The target is TusB, a subunit of a sulfurtransferase complex from Gammaproteobacteria. Its site consists of neighboring strands and the loops that lead into them, with a helix at one edge. The binder is a 122-residue nanobody, numbered sequentially along its chain rather than by an antibody scheme.

Target sequence: MPQLHLLNKFADHPRFTQCLNQTHAGDSIALTESGVLALPTGINWPEDVVIYALSADLEARGLSPLELPPFVHVIGYEQLVDLTLSTDKVVCW

Starting nanobody: QVQLQESGGGLVQAGGSLRLSCAASGTSRSIYRMGWYRQAPGKEREFVATIIDTVLKDYADSVKGRFTISRDNAKNTVYLQMNSLKPEDTAVYYCAVSLNNRNPDPNAMDYWGQGTQVTVSS

All structures and outcomes here come from computational prediction, with no assay behind them. Each variant is compared with the template, the best design up to that point.

At the start, CDR1 reaches target D48, V50 and H73, CDR2 lies against target Y52, H73 and residues 82 to 86, and CDR3 meets the target's loops around P46 and P70.

The first variant is S30->R/Y32->N/R102->K. In CDR1, S30 grazes target P2 and G26, while Y32 rests on target V50 and hydrogen-bonds to H73. In CDR3, R102 bonds to the backbone of target P46 and V49 and lies against F71. The predicted change in binding is a large decrease. No reliable pose emerges, and the loss cannot be assigned to any one substitution.

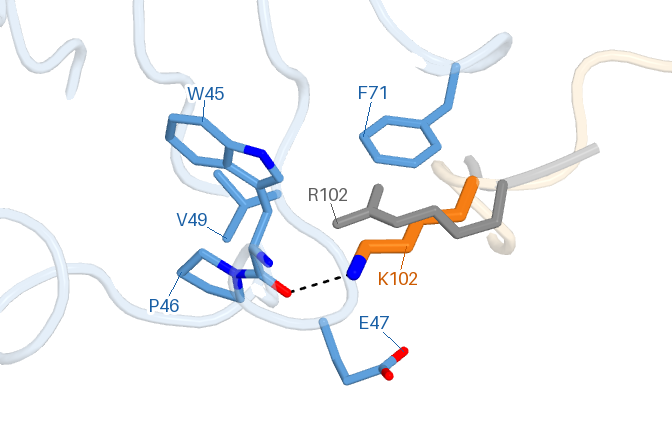
R102->K near target W45, P46, E47, V49 and F71, with the old side chain gray, the new one orange and target residues blue. In every panel, a dashed line is a polar contact in that particular model; the discussion ignores those that don't recur across predictions.

S30->W/K57->T/N100->S changes the lightly touching S30 along with K57 in CDR2 and N100 in CDR3, neither of which has a steady contact. The variant is predicted to enhance affinity and becomes the template. W30 covers target G26 and D48, S100 hydrogen-bonds to target E47, and T57 makes no lasting contact. The pose shifts: binder N101 gains bonds to the backbone of target P46 and E47, and binder I52 meets target V50. Binder R29 loses its salt bridge to target D48, and binder D53 leaves target Y52 and L83. A closer grip on the E47 loop may outweigh these losses, though no substitution is isolated.

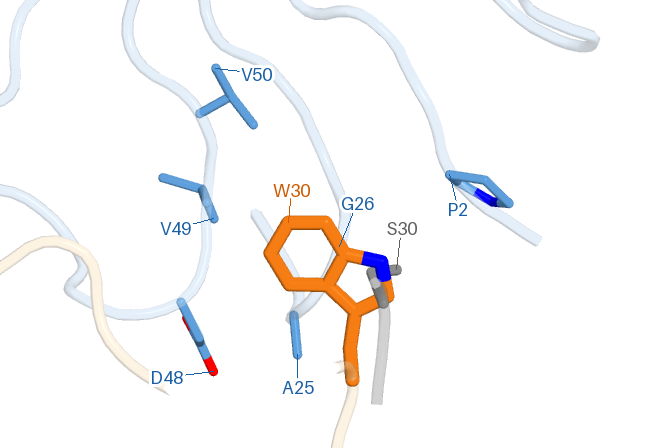
S30->W beside target P2, A25, G26, D48, V49 and V50.

W30->T/L99->F/R102->Q replaces the tryptophan on target G26 and D48, a CDR3 leucine that brushes target E47 and D48, and the arginine. R102 now bonds to target N44 and the W45 backbone, lies against E47 and F71, and forms a salt bridge with E47. With these substitutions, expected affinity is much lower. The complex has no dependable pose. Losing the large ring or the positive charge could each contribute.

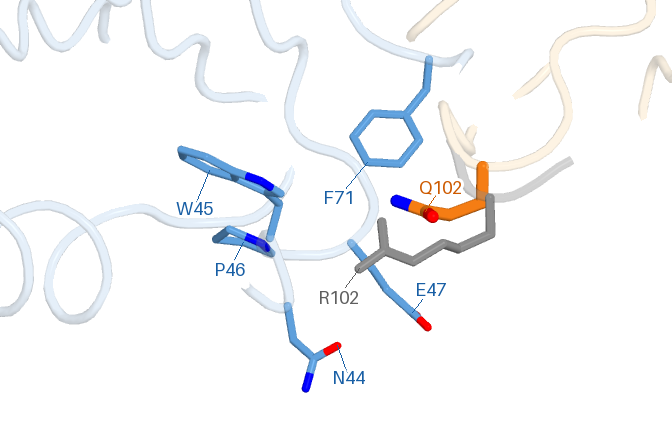
R102->Q among target N44, W45, P46, E47 and F71.

Y32->I removes the ring that rests on target V49 and V50 and the hydroxyl that bonds to H73. It leaves the modelled binder about as potent, and the template stays. I32 keeps contact with target V50 in a shifted pose. Binder R29 regains target D48, and W30 moves from D48 to target M1 and P2, while the S100 bond to target E47 and the N101 bond to target P46 disappear. The H73 bond therefore seems dispensable when other contacts compensate.

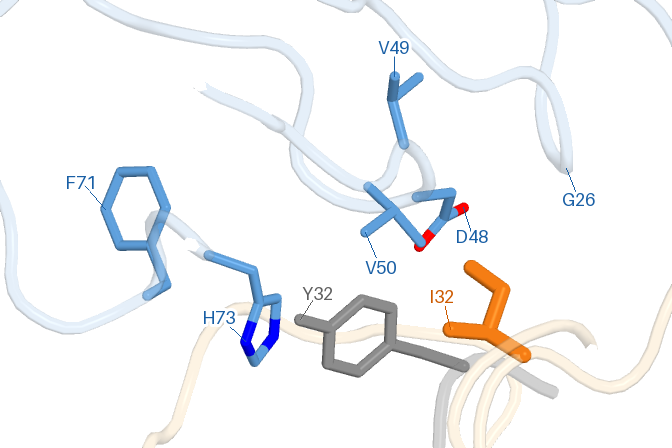
Y32->I near target V49, V50, F71 and H73.

S100->L exchanges the serine bonded to target E47 for a larger, nonpolar residue. The computed effect is a steep drop in binding. No convincing pose remains. Leucine cannot donate a side-chain hydrogen bond and probably crowds the glutamate.

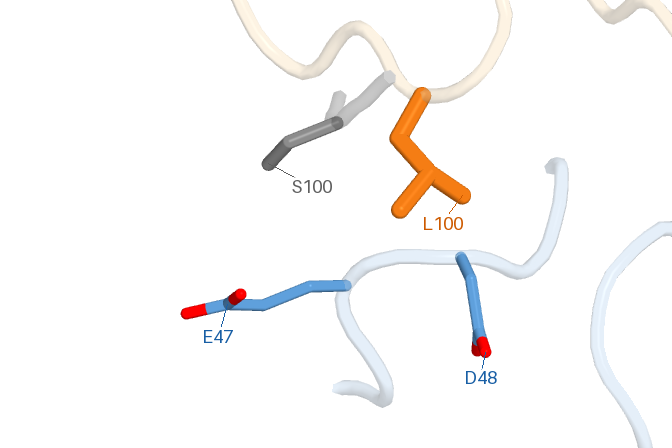
S100->L next to target E47 and D48.

L56->F enlarges the CDR2 residue that sits against target Y52 and H73. The prediction marks it as strongly affinity-lowering. F56 keeps both partners and also reaches target I75, so the contacts do not explain the loss. A rigid ring may simply fit this surface poorly.

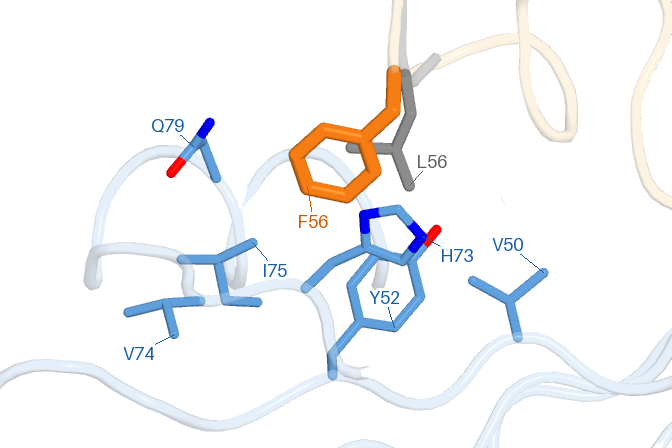
L56->F by target Y52, H73 and I75.

N101->L alters a CDR3 residue that bonds to the backbone of target P46 and V49, pairs main chain to main chain with E47, and lies against E47 and F71. Once leucine is in place, predicted affinity is far lower. The pose is no longer trustworthy. Leucine is similar in size but lacks the amide, which likely leaves the target's backbone groups without a partner.

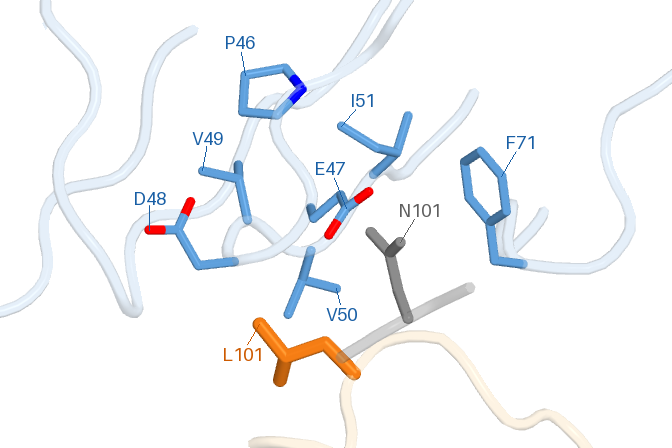
N101->L among target P46, E47, V49 and F71.

S100->R puts a long, positive side chain in place of the serine bonded to target E47. It renders the binder much less potent in the prediction. Despite the complementary charge, R100 finds no steady partner, and binder N101 loses its hold on target P46 and E47. New contacts from binder W30 to target V50 and binder D53 to target S28 and Y52 do not make up for this. Arginine's bulk seems to dislodge CDR3.

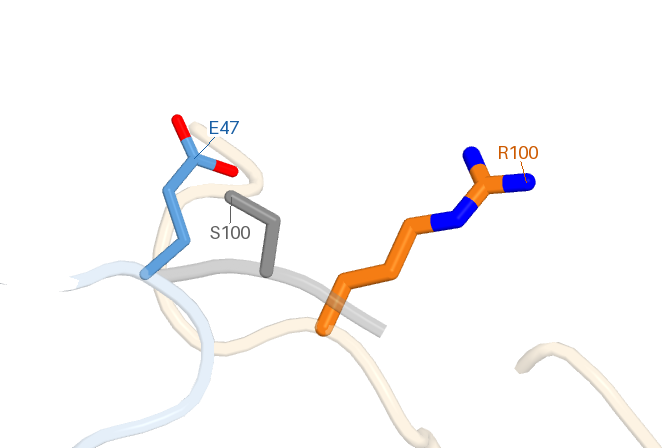
S100->R beside target E47.

L56->I changes only the branching of the residue against target Y52 and H73. Computed binding shows essentially no change, and the template is kept. I56 touches the same partners. Together with the phenylalanine result, this suggests a preference for a medium-sized aliphatic side chain.

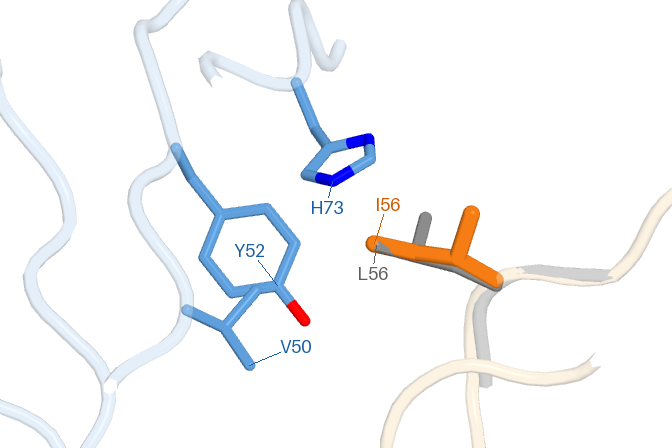
L56->I near target V50, Y52 and H73.

D58->N neutralizes a CDR2 residue with no steady target contact. It is classed as affinity-enhancing in the prediction and is carried into the template. N58 makes no lasting contact either, so the interface offers no direct explanation. Less negative charge might help near an acidic site, but that is conjecture.

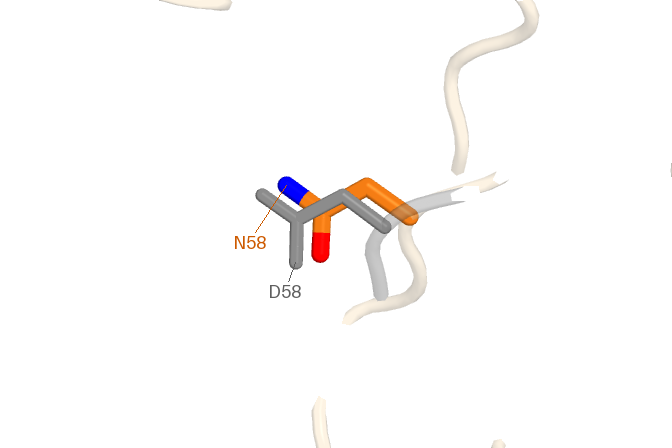
D58->N, with no target residue close enough to be drawn.

N101->Y/R102->Y/P104->M rewrites the CDR3 pair bonded to the target loop from N44 to V49, plus the proline resting on target P70. Expected affinity is then far lower. No credible pose forms. Tyrosines probably cannot reproduce the amide and guanidinium bonds, and losing proline may loosen CDR3, but these effects cannot be separated.

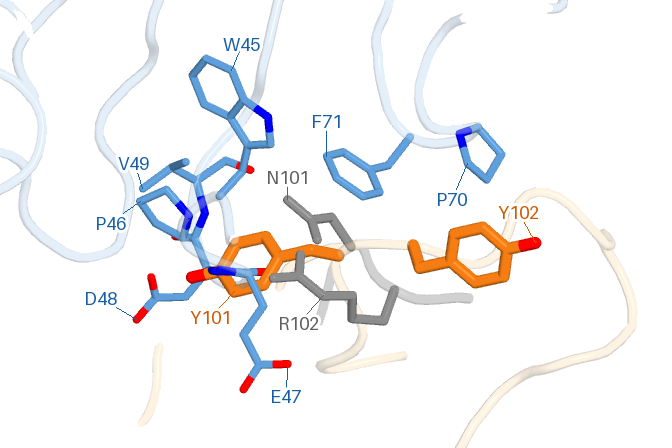
N101->Y and R102->Y laid onto the template's pose, near target W45, P46, E47, V49, P70 and F71.

I52->T/V55->R/N101->H combines changes at I52, which rests on target V50, at V55, which skims target Y52 and L83, and at the backbone-binding N101. The modelled binder becomes much less potent. Its placement is unresolved. Histidine can hydrogen-bond but may lack asparagine's geometry, and either CDR2 substitution could also be responsible.

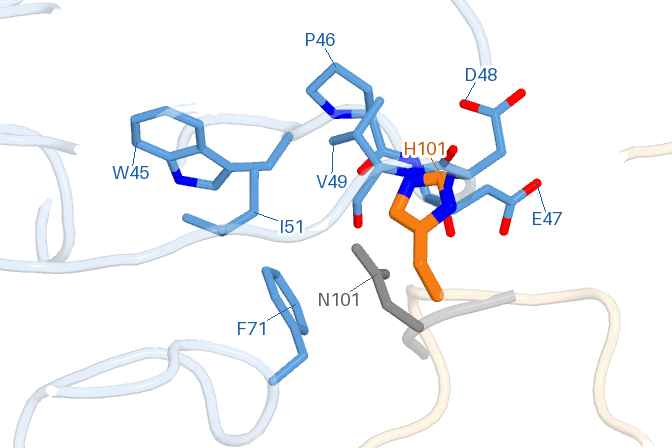
N101->H laid onto the template's pose, near target P46, E47, V49 and F71.

S100->H offers an imidazole in place of the hydroxyl bonded to target E47. The predicted result is a large decrease in binding. H100 leans on E47 without the hydrogen bond. Since leucine, arginine and histidine all fare badly, the position appears to need a small hydrogen-bond donor.

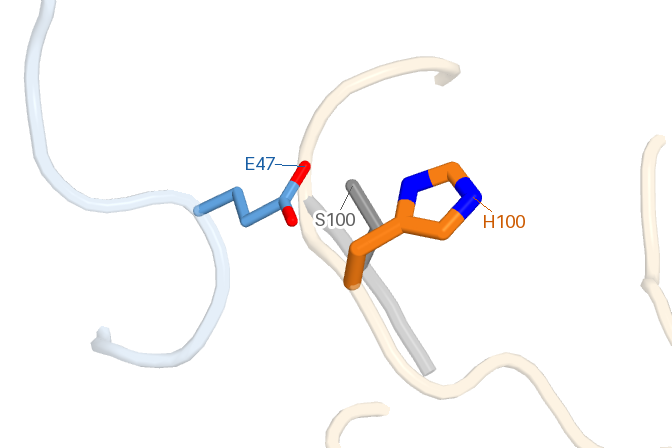
S100->H beside target E47.

R102->K, now on its own, keeps the charge of a residue that bonds to target N44 and the W45 backbone and lies against E47 and F71. It is predicted to lower affinity. K102 retains W45 and E47 but loses N44 and F71. Arginine's broad, flat guanidinium group likely supplies bonding and packing that a lysine amine cannot.

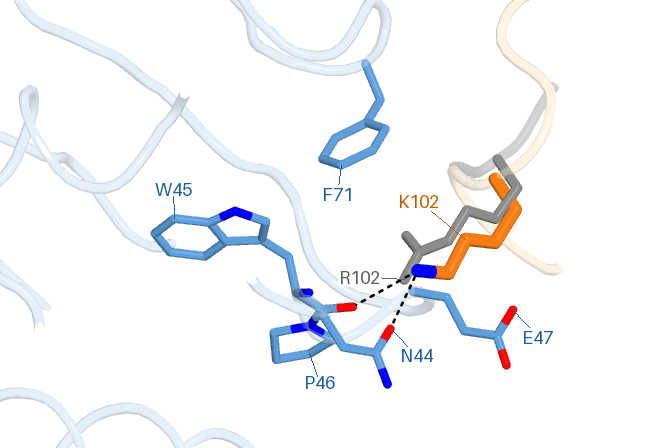
R102->K among target N44, W45, E47 and F71.

L99->F, also alone this time, enlarges the residue that brushes target E47 and D48. With it, expected affinity is higher, and the variant becomes the template. F99 touches those residues just as lightly, so the contacts leave the gain unexplained, although the ring might steady CDR3. The earlier loss with W30->T/L99->F/R102->Q thus probably comes from the other substitutions.

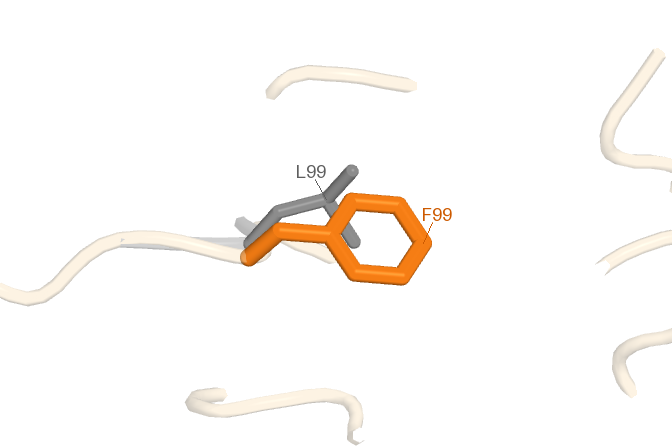
L99->F, with no target residue near enough to be shown.

Y32->S shrinks the residue that rests on target V49 and V50 and bonds to H73. It makes the binder far less potent in the model. S32 hardly reaches V50, and the pose shifts. Binder W30 trades target A25 and D48 for M1 and P2, R29 regains target D48, and L56 leaves target Y52. Because isoleucine is tolerated, hydrophobic bulk over V50 seems to matter more than a hydroxyl.

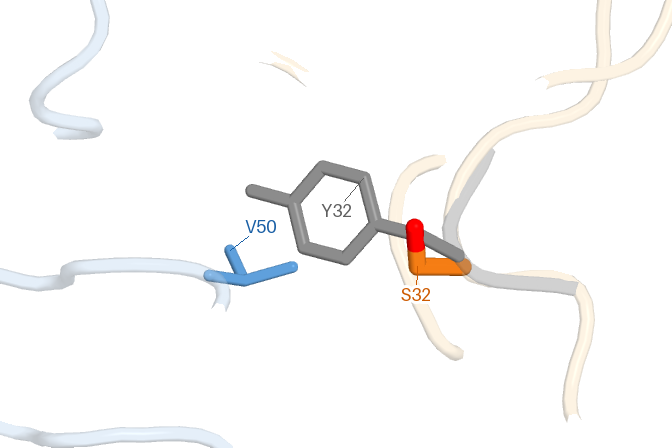
Y32->S near target V50, with the old binder laid onto the new pose.

L56->A/F99->V/N101->Y trims the leucine on target Y52 and H73, shrinks the phenylalanine near target E47 and D48, and replaces the asparagine bonded to the target backbone. Computed binding falls sharply. There is no reliable pose. Every variant that replaces N101 ends this way, although the other substitutions here may add to the loss.

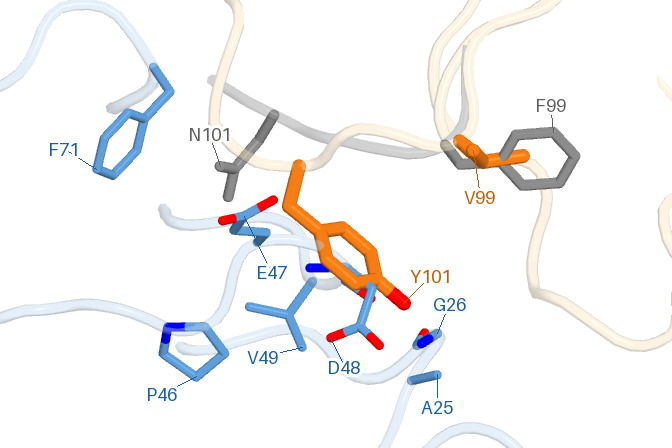
N101->Y and F99->V laid onto the template's pose, near target P46, E47, D48, V49 and F71.

The best design carries S30->W/K57->T/D58->N/L99->F/N100->S. It is predicted to bind far better than the starting nanobody, with a confidently modelled interface.

Final nanobody: QVQLQESGGGLVQAGGSLRLSCAASGTSRWIYRMGWYRQAPGKEREFVATIIDTVLTNYADSVKGRFTISRDNAKNTVYLQMNSLKPEDTAVYYCAVSFSNRNPDPNAMDYWGQGTQVTVSS

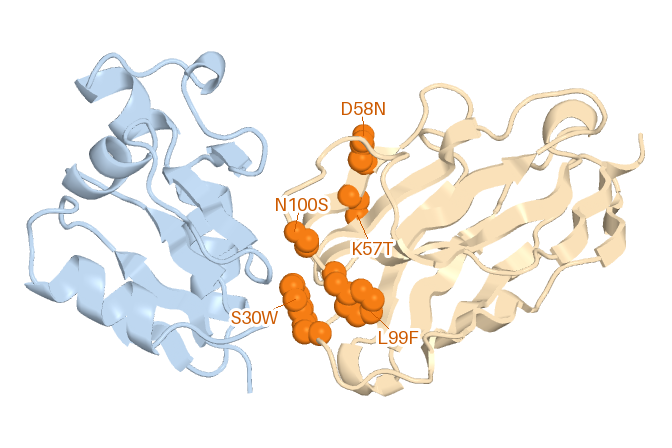
The final complex, with the target pale blue, the binder pale orange and side chains that differ from the start as orange spheres.

The predictions favor a binder that holds the target loop from N44 to V49 through precise hydrogen bonds from CDR3. That means a small donor, serine, at binder position 100 for target E47, asparagine at 101 for the loop's backbone, and arginine at 102 for target N44, W45 and F71. Binder P104 rests on target P70 but is never tested alone.

Around this polar core, the predictions favor hydrophobic cover: tyrosine or isoleucine at binder position 32 over target V50, and leucine or isoleucine at 56 against target Y52 and H73. Binder W30 covers target A25, G26 and D48, and binder I52 meets target V50, though neither contribution is isolated. Binder N58 and F99 each improve predicted binding with little or no direct contact. The changes to avoid are bulky residues at 100, loss of the amide at 101, lysine at 102, phenylalanine at 56 and a small polar residue at 32.